The surface covered by this nanobody combined a short helix bearing acidic and basic side chains, the loops on either side of it, and a neighbouring strand. It belonged to an aspartate/homoserine dehydrogenase NAD-binding domain-containing protein from Thioalkalivibrio. All structures and effects on binding described here were computed, not measured.

Target sequence: MAIQIAIVGLGRVGGRFLELLLDSDTPGMEISAVSEQGDTDGRKLAQARGIPVESVEEILARGDQVDVVYDLTGQAEVRQRLREGMQRGGNCHTVVAPEVMAHLTWSLLTHEAPPDVHANMGY

Starting nanobody: QVQLVESGGGLVQPGGSLRLSCAASRSLSDFSRVGWYRQAPGKERESVASHFSNGNIYYADSVKGRFTISRDNAKNTVYLQMNSLKPEDTAVYYCTTLEKGATELSWGQGTQVTVSS

Residues are numbered sequentially along each chain, not by an antibody scheme. In the starting model, the nanobody's R33, S47 and S50 converged on target E58, CDR2 lay along target S55 to Q65, and CDR3 reached target I31 and G50 to P52. Each candidate altered the best design so far, and substitutions always refer to the nanobody.

The first candidate, N54G, removed a CDR2 amide that hydrogen-bonded to the backbone of target R62 and rested against target Q65. Predicted affinity fell sharply, and the complex could not be modelled reliably. Glycine offers no side-chain bond and loosens a loop, and either could have mattered.

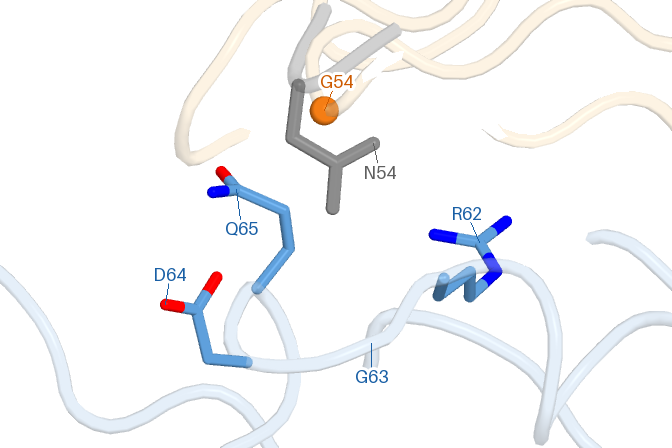
N54G beside target R62, D64 and Q65, with the old side chain gray, the new one orange and target residues blue. Dashes in these pictures mark polar contacts in a single prediction; the text counts only contacts that most of the models share.

Y58L/G101F replaced a CDR2 tyrosine that bonded to target S55 and lay across target E57 and E58, along with a CDR3 glycine that grazed target E30. This was a much poorer predicted binder, with no dependable placement. Leucine lacks both ring and hydroxyl, although the added phenylalanine could also have been responsible.

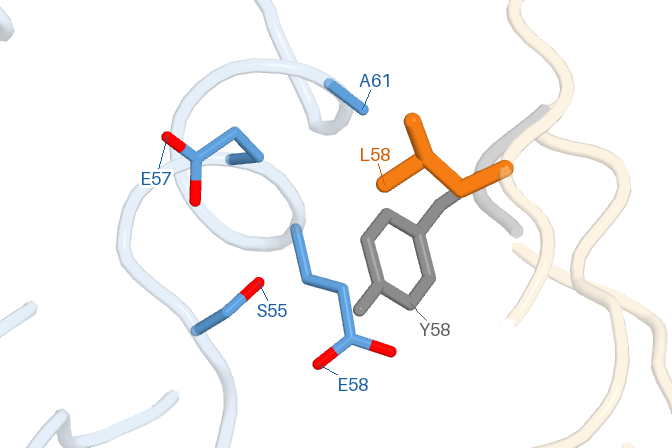
Y58L with target S55, E57, E58 and A61.

Y58H changed that same tyrosine alone. Predicted affinity fell steeply, and the binding arrangement became uncertain. A smaller, more polar ring apparently could not stand in for tyrosine against the helix.

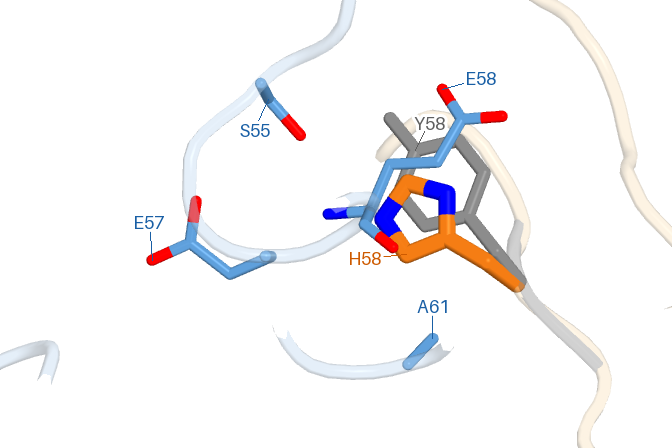
Y58H, overlaid on the earlier pose, near target S55, E57, E58 and A61.

In R33Q/L105T, the CDR1 arginine had formed a salt bridge with target E58, close to the like-charged target R62. The CDR3 leucine had touched target P52 and shared a backbone hydrogen bond with target G50. The pair gave a far poorer predicted binder without a trustworthy pose. Losing the charge was a plausible cause, though neither substitution was isolated.

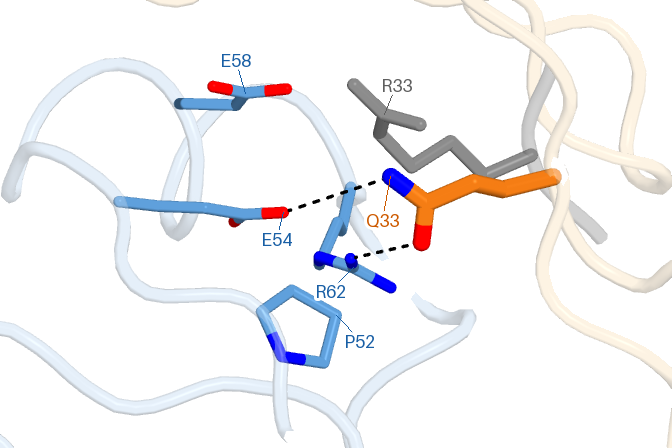
R33Q among target P52, E54, E58 and R62.

N54L/L98M exchanged the amide bonded to target R62 and a CDR3 leucine lying loosely near target S32, P52 and R62. Predicted affinity dropped far, leaving no reliable model. Leucine, like glycine, cannot supply the side-chain bond at position 54, but methionine's share was unknown.

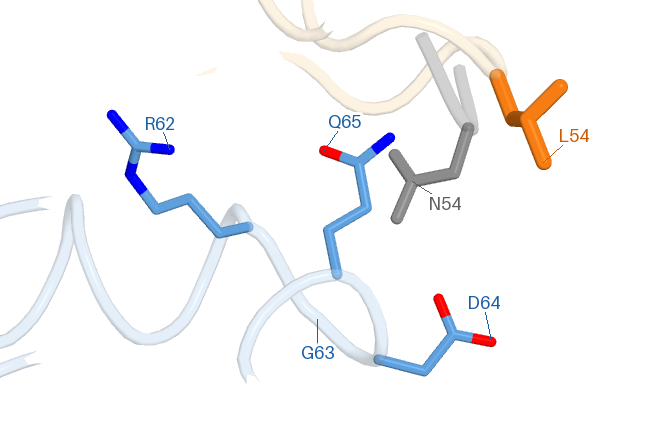
N54L, overlaid on the earlier pose, beside target R62 to Q65.

F52W/G101N enlarged the CDR2 ring resting on target A61 and R62 and replaced the glycine near target E30. The result was a much poorer predicted binder that could not be placed with confidence. Tryptophan may have been too bulky, or position 101 may have contributed.

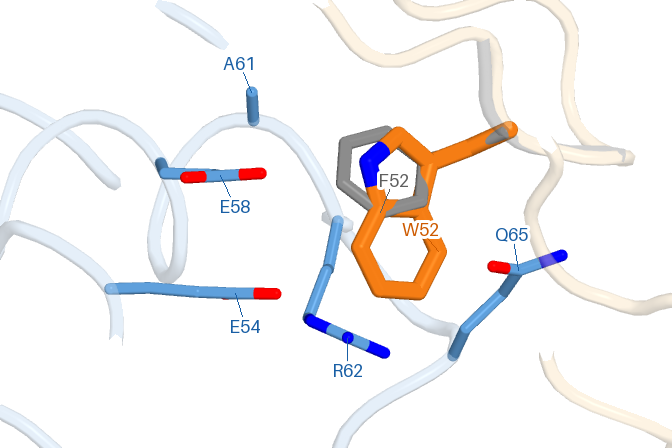
F52W, overlaid on the earlier pose, facing target A61, R62 and Q65.

F52G/T103I removed that ring and replaced a CDR3 threonine that bonded to the backbone of target I31 and touched target I31 and I51. Predicted affinity fell heavily, with the pose unresolved. A nonpolar contact and a hydroxyl disappeared together, so their costs could not be separated.

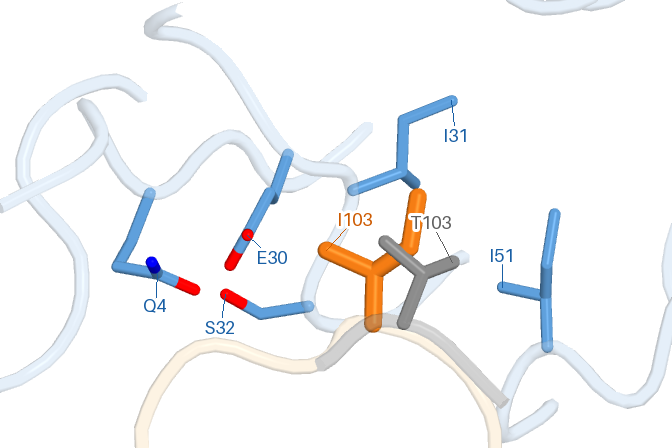
T103I, overlaid on the earlier pose, near target I31, S32 and I51.

R33E/A102E reversed the charge paired with target E58 and changed a CDR3 alanine at the fringe of target E30. The candidate was a far poorer predicted binder, again lacking a credible pose. Glutamate at position 33 would be expected to repel target E58, although the second substitution clouded the attribution.

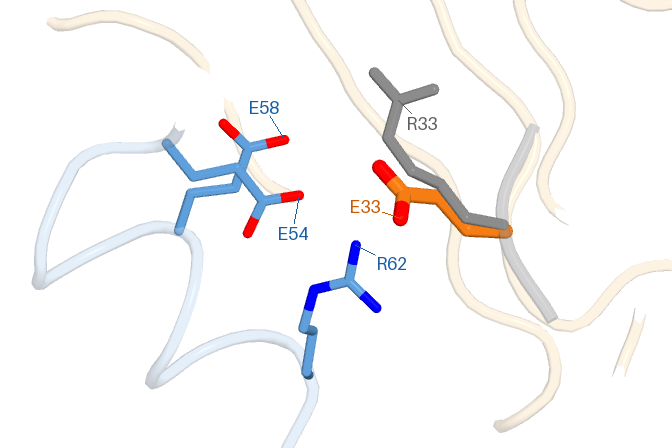
R33E, overlaid on the earlier pose, with target E54, E58 and R62.

S32Q/E104G altered a CDR1 serine that just reached target Q65 and a CDR3 glutamate resting on target G50. Predicted affinity rose, and this became the best design so far. The nanobody's Q32 hydrogen-bonded to target R62 and, through its backbone, to target Q65, while G104 only brushed target R49 to I51. The new bonds may have helped, as may shedding a charge. In this model the nanobody's N54 also bonded to target D64, and its Y58 touched target A61.

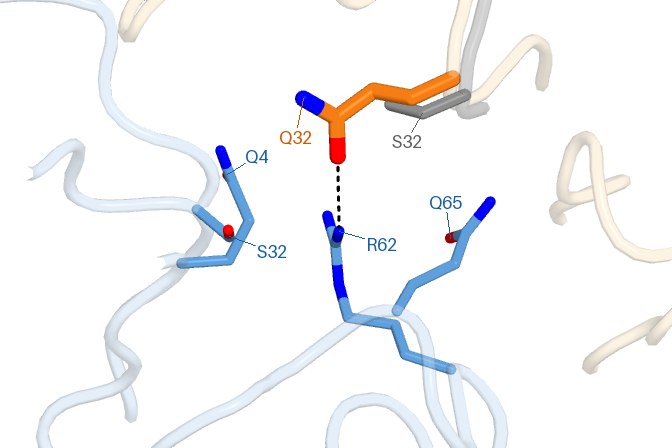
S32Q near target S32, R62 and Q65.

N56R lengthened a CDR2 residue that bonded to the backbone of target A61. Predicted affinity fell a long way. Arginine leaned on target A61 and reached the backbone of target G89, and the nanobody's R33 gained a salt bridge with target E54. However, the nanobody's N54 lost its bond to target D64, and its Y58 left target A61. The long side chain seemed to disturb the seating of CDR2 despite the added contacts.

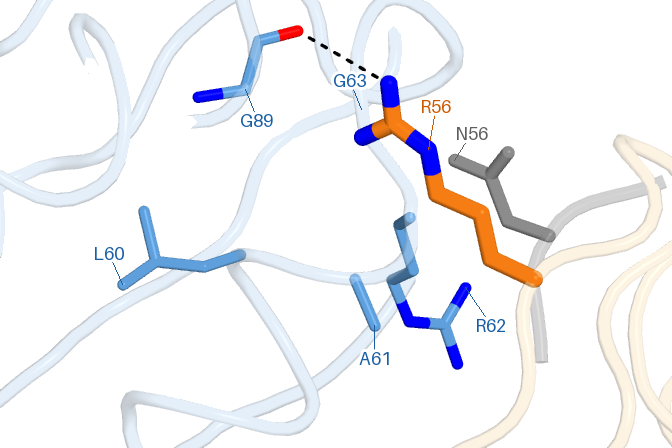
N56R with target A61, R62 and G89.

Q32T/G101R shortened the glutamine bonded to target R62 and Q65 and replaced the glycine skirting target E30. Predicted affinity was essentially unchanged, and neither substitution was kept. Threonine retained only the backbone bond to target Q65, and arginine scarcely met target E30. The bond to target R62 thus looked dispensable, unless the two changes offset each other.

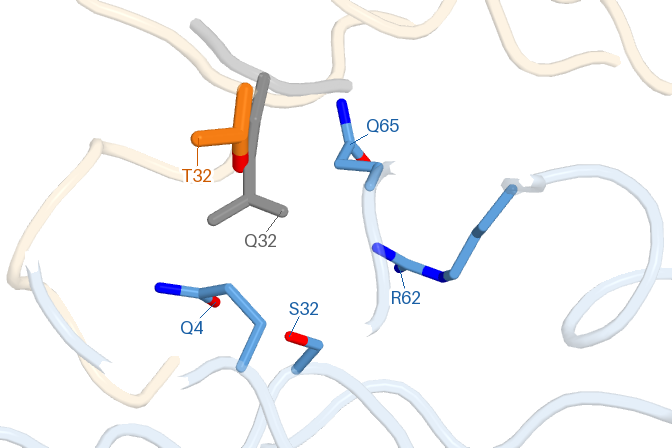
Q32T near target S32, R62 and Q65.

L98H/A102E changed the leucine loosely adjoining target S32, P52 and R62 and the alanine near target E30. This was a better predicted binder, and both substitutions were carried forward. Histidine settled against target S32 and P52, while glutamate remained peripheral and the framework's Y37 lost its bond to the backbone of target V53. The ring's closer fit was the likelier, though unproven, benefit. Tolerance of A102E here also pointed to R33E as the earlier liability.

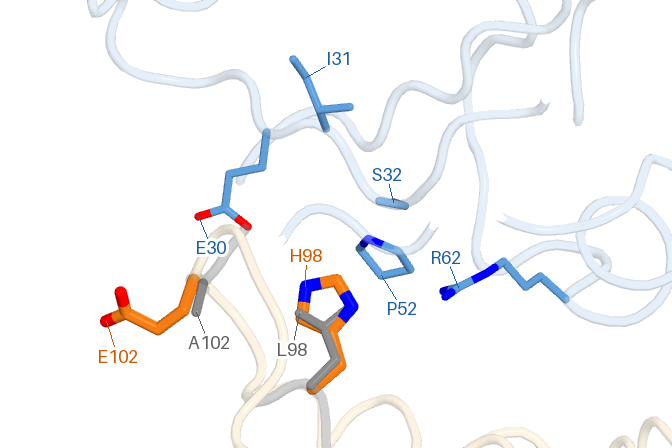
L98H/A102E with target E30, S32, P52 and R62.

Y58K/E102N replaced the tyrosine now lying over target E57, E58 and A61 and the glutamate at the edge of target E30. Predicted affinity fell greatly, and no convincing pose emerged. Lysine might seem suited to an acidic patch, but the results at position 58 suggested that a broad ring mattered more than charge.

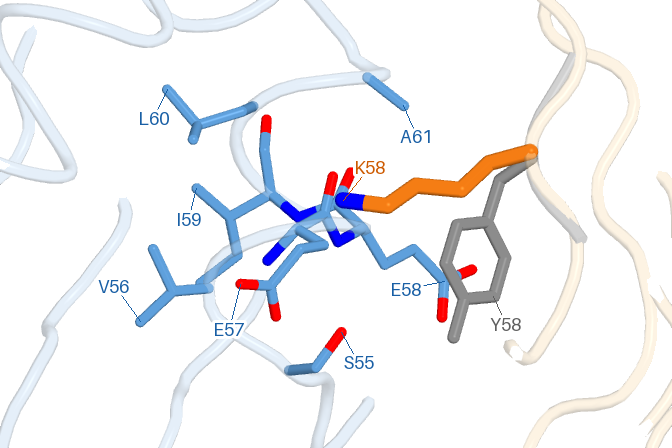
Y58K, overlaid on the earlier pose, along target S55 to A61.

F52Y/Y58F added a hydroxyl to the ring on target A61 and R62 and removed one from the ring on target E57, E58 and A61. It made a poorer predicted binder. The nanobody's Y52 kept its partners, but F58 touched only target E58, and R33 lost its salt bridge. Even these conservative changes apparently shifted the fit along the helix.

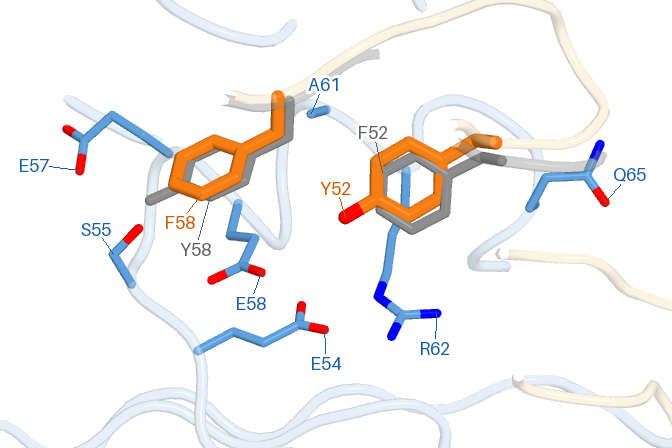
F52Y/Y58F with target E57, E58, A61 and R62.

S50K/F52Y combined the same ring change over target A61 and R62 with replacement of a CDR2 serine bonded to target E58. Predicted affinity fell. Lysine formed salt bridges with target E54 and E58, and Y52 extended to target Q65. Meanwhile the nanobody's R33 lost target E58, its Y58 lost target E57, and its E44 lost a bond to target Q47. Lysine may have displaced arginine, but both candidates containing F52Y lost that salt bridge, so tyrosine was also suspect.

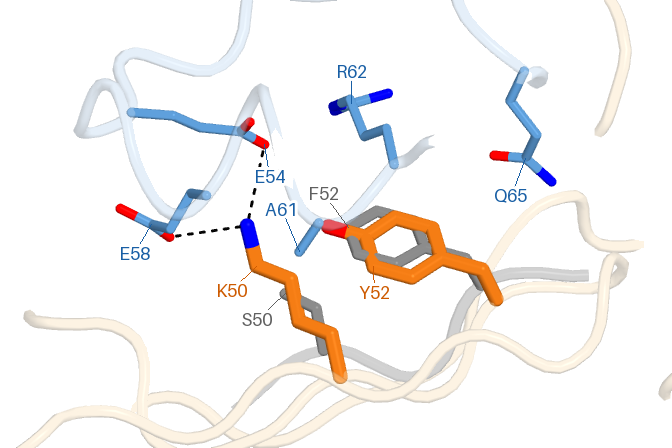
S50K/F52Y with target E54, E58, R62 and Q65.

S53D put a charge on a CDR2 residue that hydrogen-bonded to target Q65. Predicted affinity rose, making this the best design so far. Aspartate preserved the bond, and the nanobody's N56 gained one to the backbone of target R62, although its E44 no longer bonded to target Q47. A carboxylate is a strong acceptor for a glutamine amide and may have seated the loop more firmly.

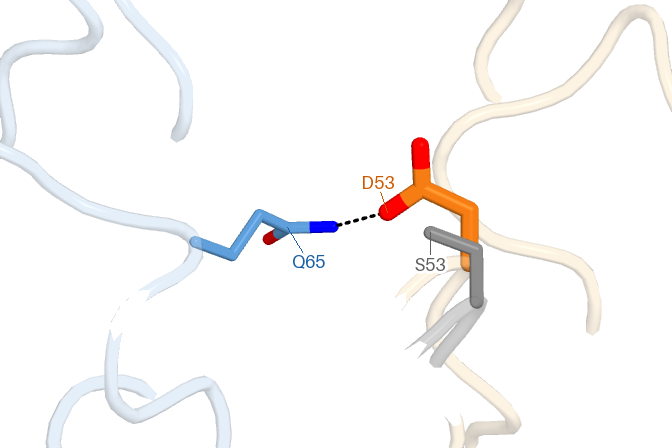
S53D beside target Q65.

R33S/N54D removed the salt-bridge partner of target E58 and acidified the amide bonded to target D64 and the backbone of target R62. The outcome was a much poorer predicted binder of uncertain placement. Either change could have sufficed, since aspartate loses the amide's donor group and would face another acid.

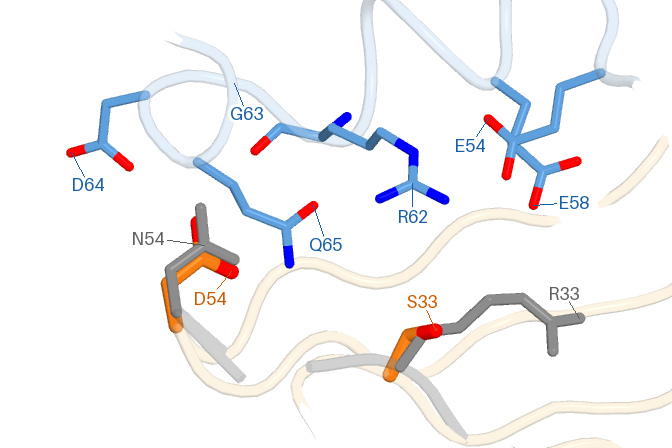
R33S/N54D, overlaid on the earlier pose, with target E58, R62 and D64.

L105V trimmed the leucine that touched target P52 and bonded through its backbone to target G50. Predicted affinity held about level, and leucine was retained. Valine preserved both interactions, suggesting that a smaller nonpolar side chain was enough.

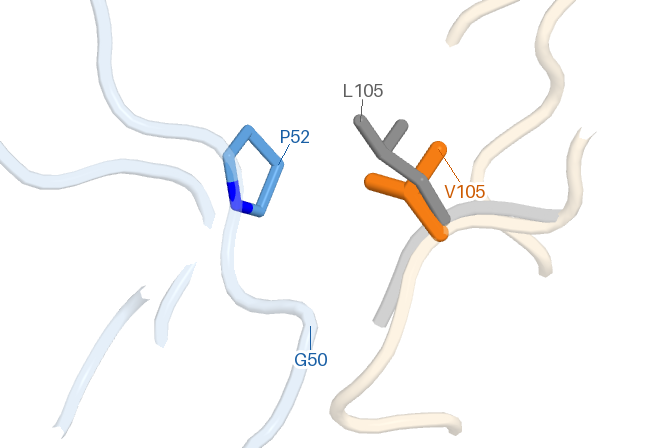
L105V with target G50 and P52.

The best design overall carried S32Q/S53D/L98H/A102E/E104G. It was a far better predicted binder than the start, with a confidently modelled interface.

Final nanobody: QVQLVESGGGLVQPGGSLRLSCAASRSLSDFQRVGWYRQAPGKERESVASHFDNGNIYYADSVKGRFTISRDNAKNTVYLQMNSLKPEDTAVYYCTTHEKGETGLSWGQGTQVTVSS

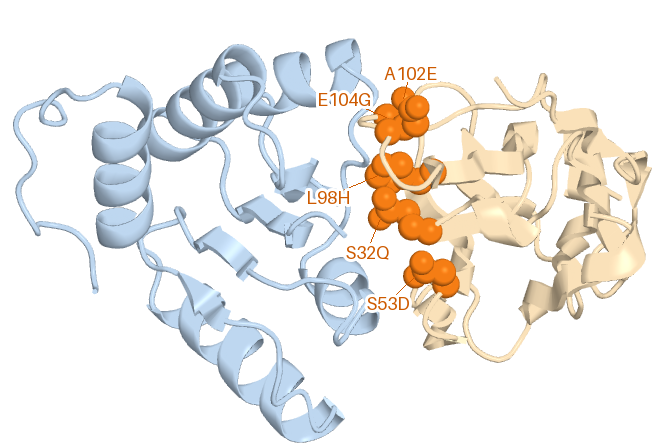
The whole final complex, with the target pale blue, the nanobody pale orange and side chains differing from the start as orange spheres.

For this target, the predictions favored surrounding its E58 with the nanobody's R33 and the small hydroxyl side chains of S47 and S50. They favored tyrosine at nanobody position 58 across target E57 to A61, and phenylalanine at 52 against target R62. The target's A61 to Q65 stretch suited short polar partners, namely aspartate at 53 and asparagines at 54 and 56, alongside a backbone bond from position 32. Around target P52, the models favored histidine at 98 and leucine or valine at 105, while positions 101 and 102 made little contact. They argued against losing the positive charge at 33, replacing either CDR2 ring, giving up the amide at 54, or introducing long basic side chains into CDR2, though several of these warnings rested on paired substitutions.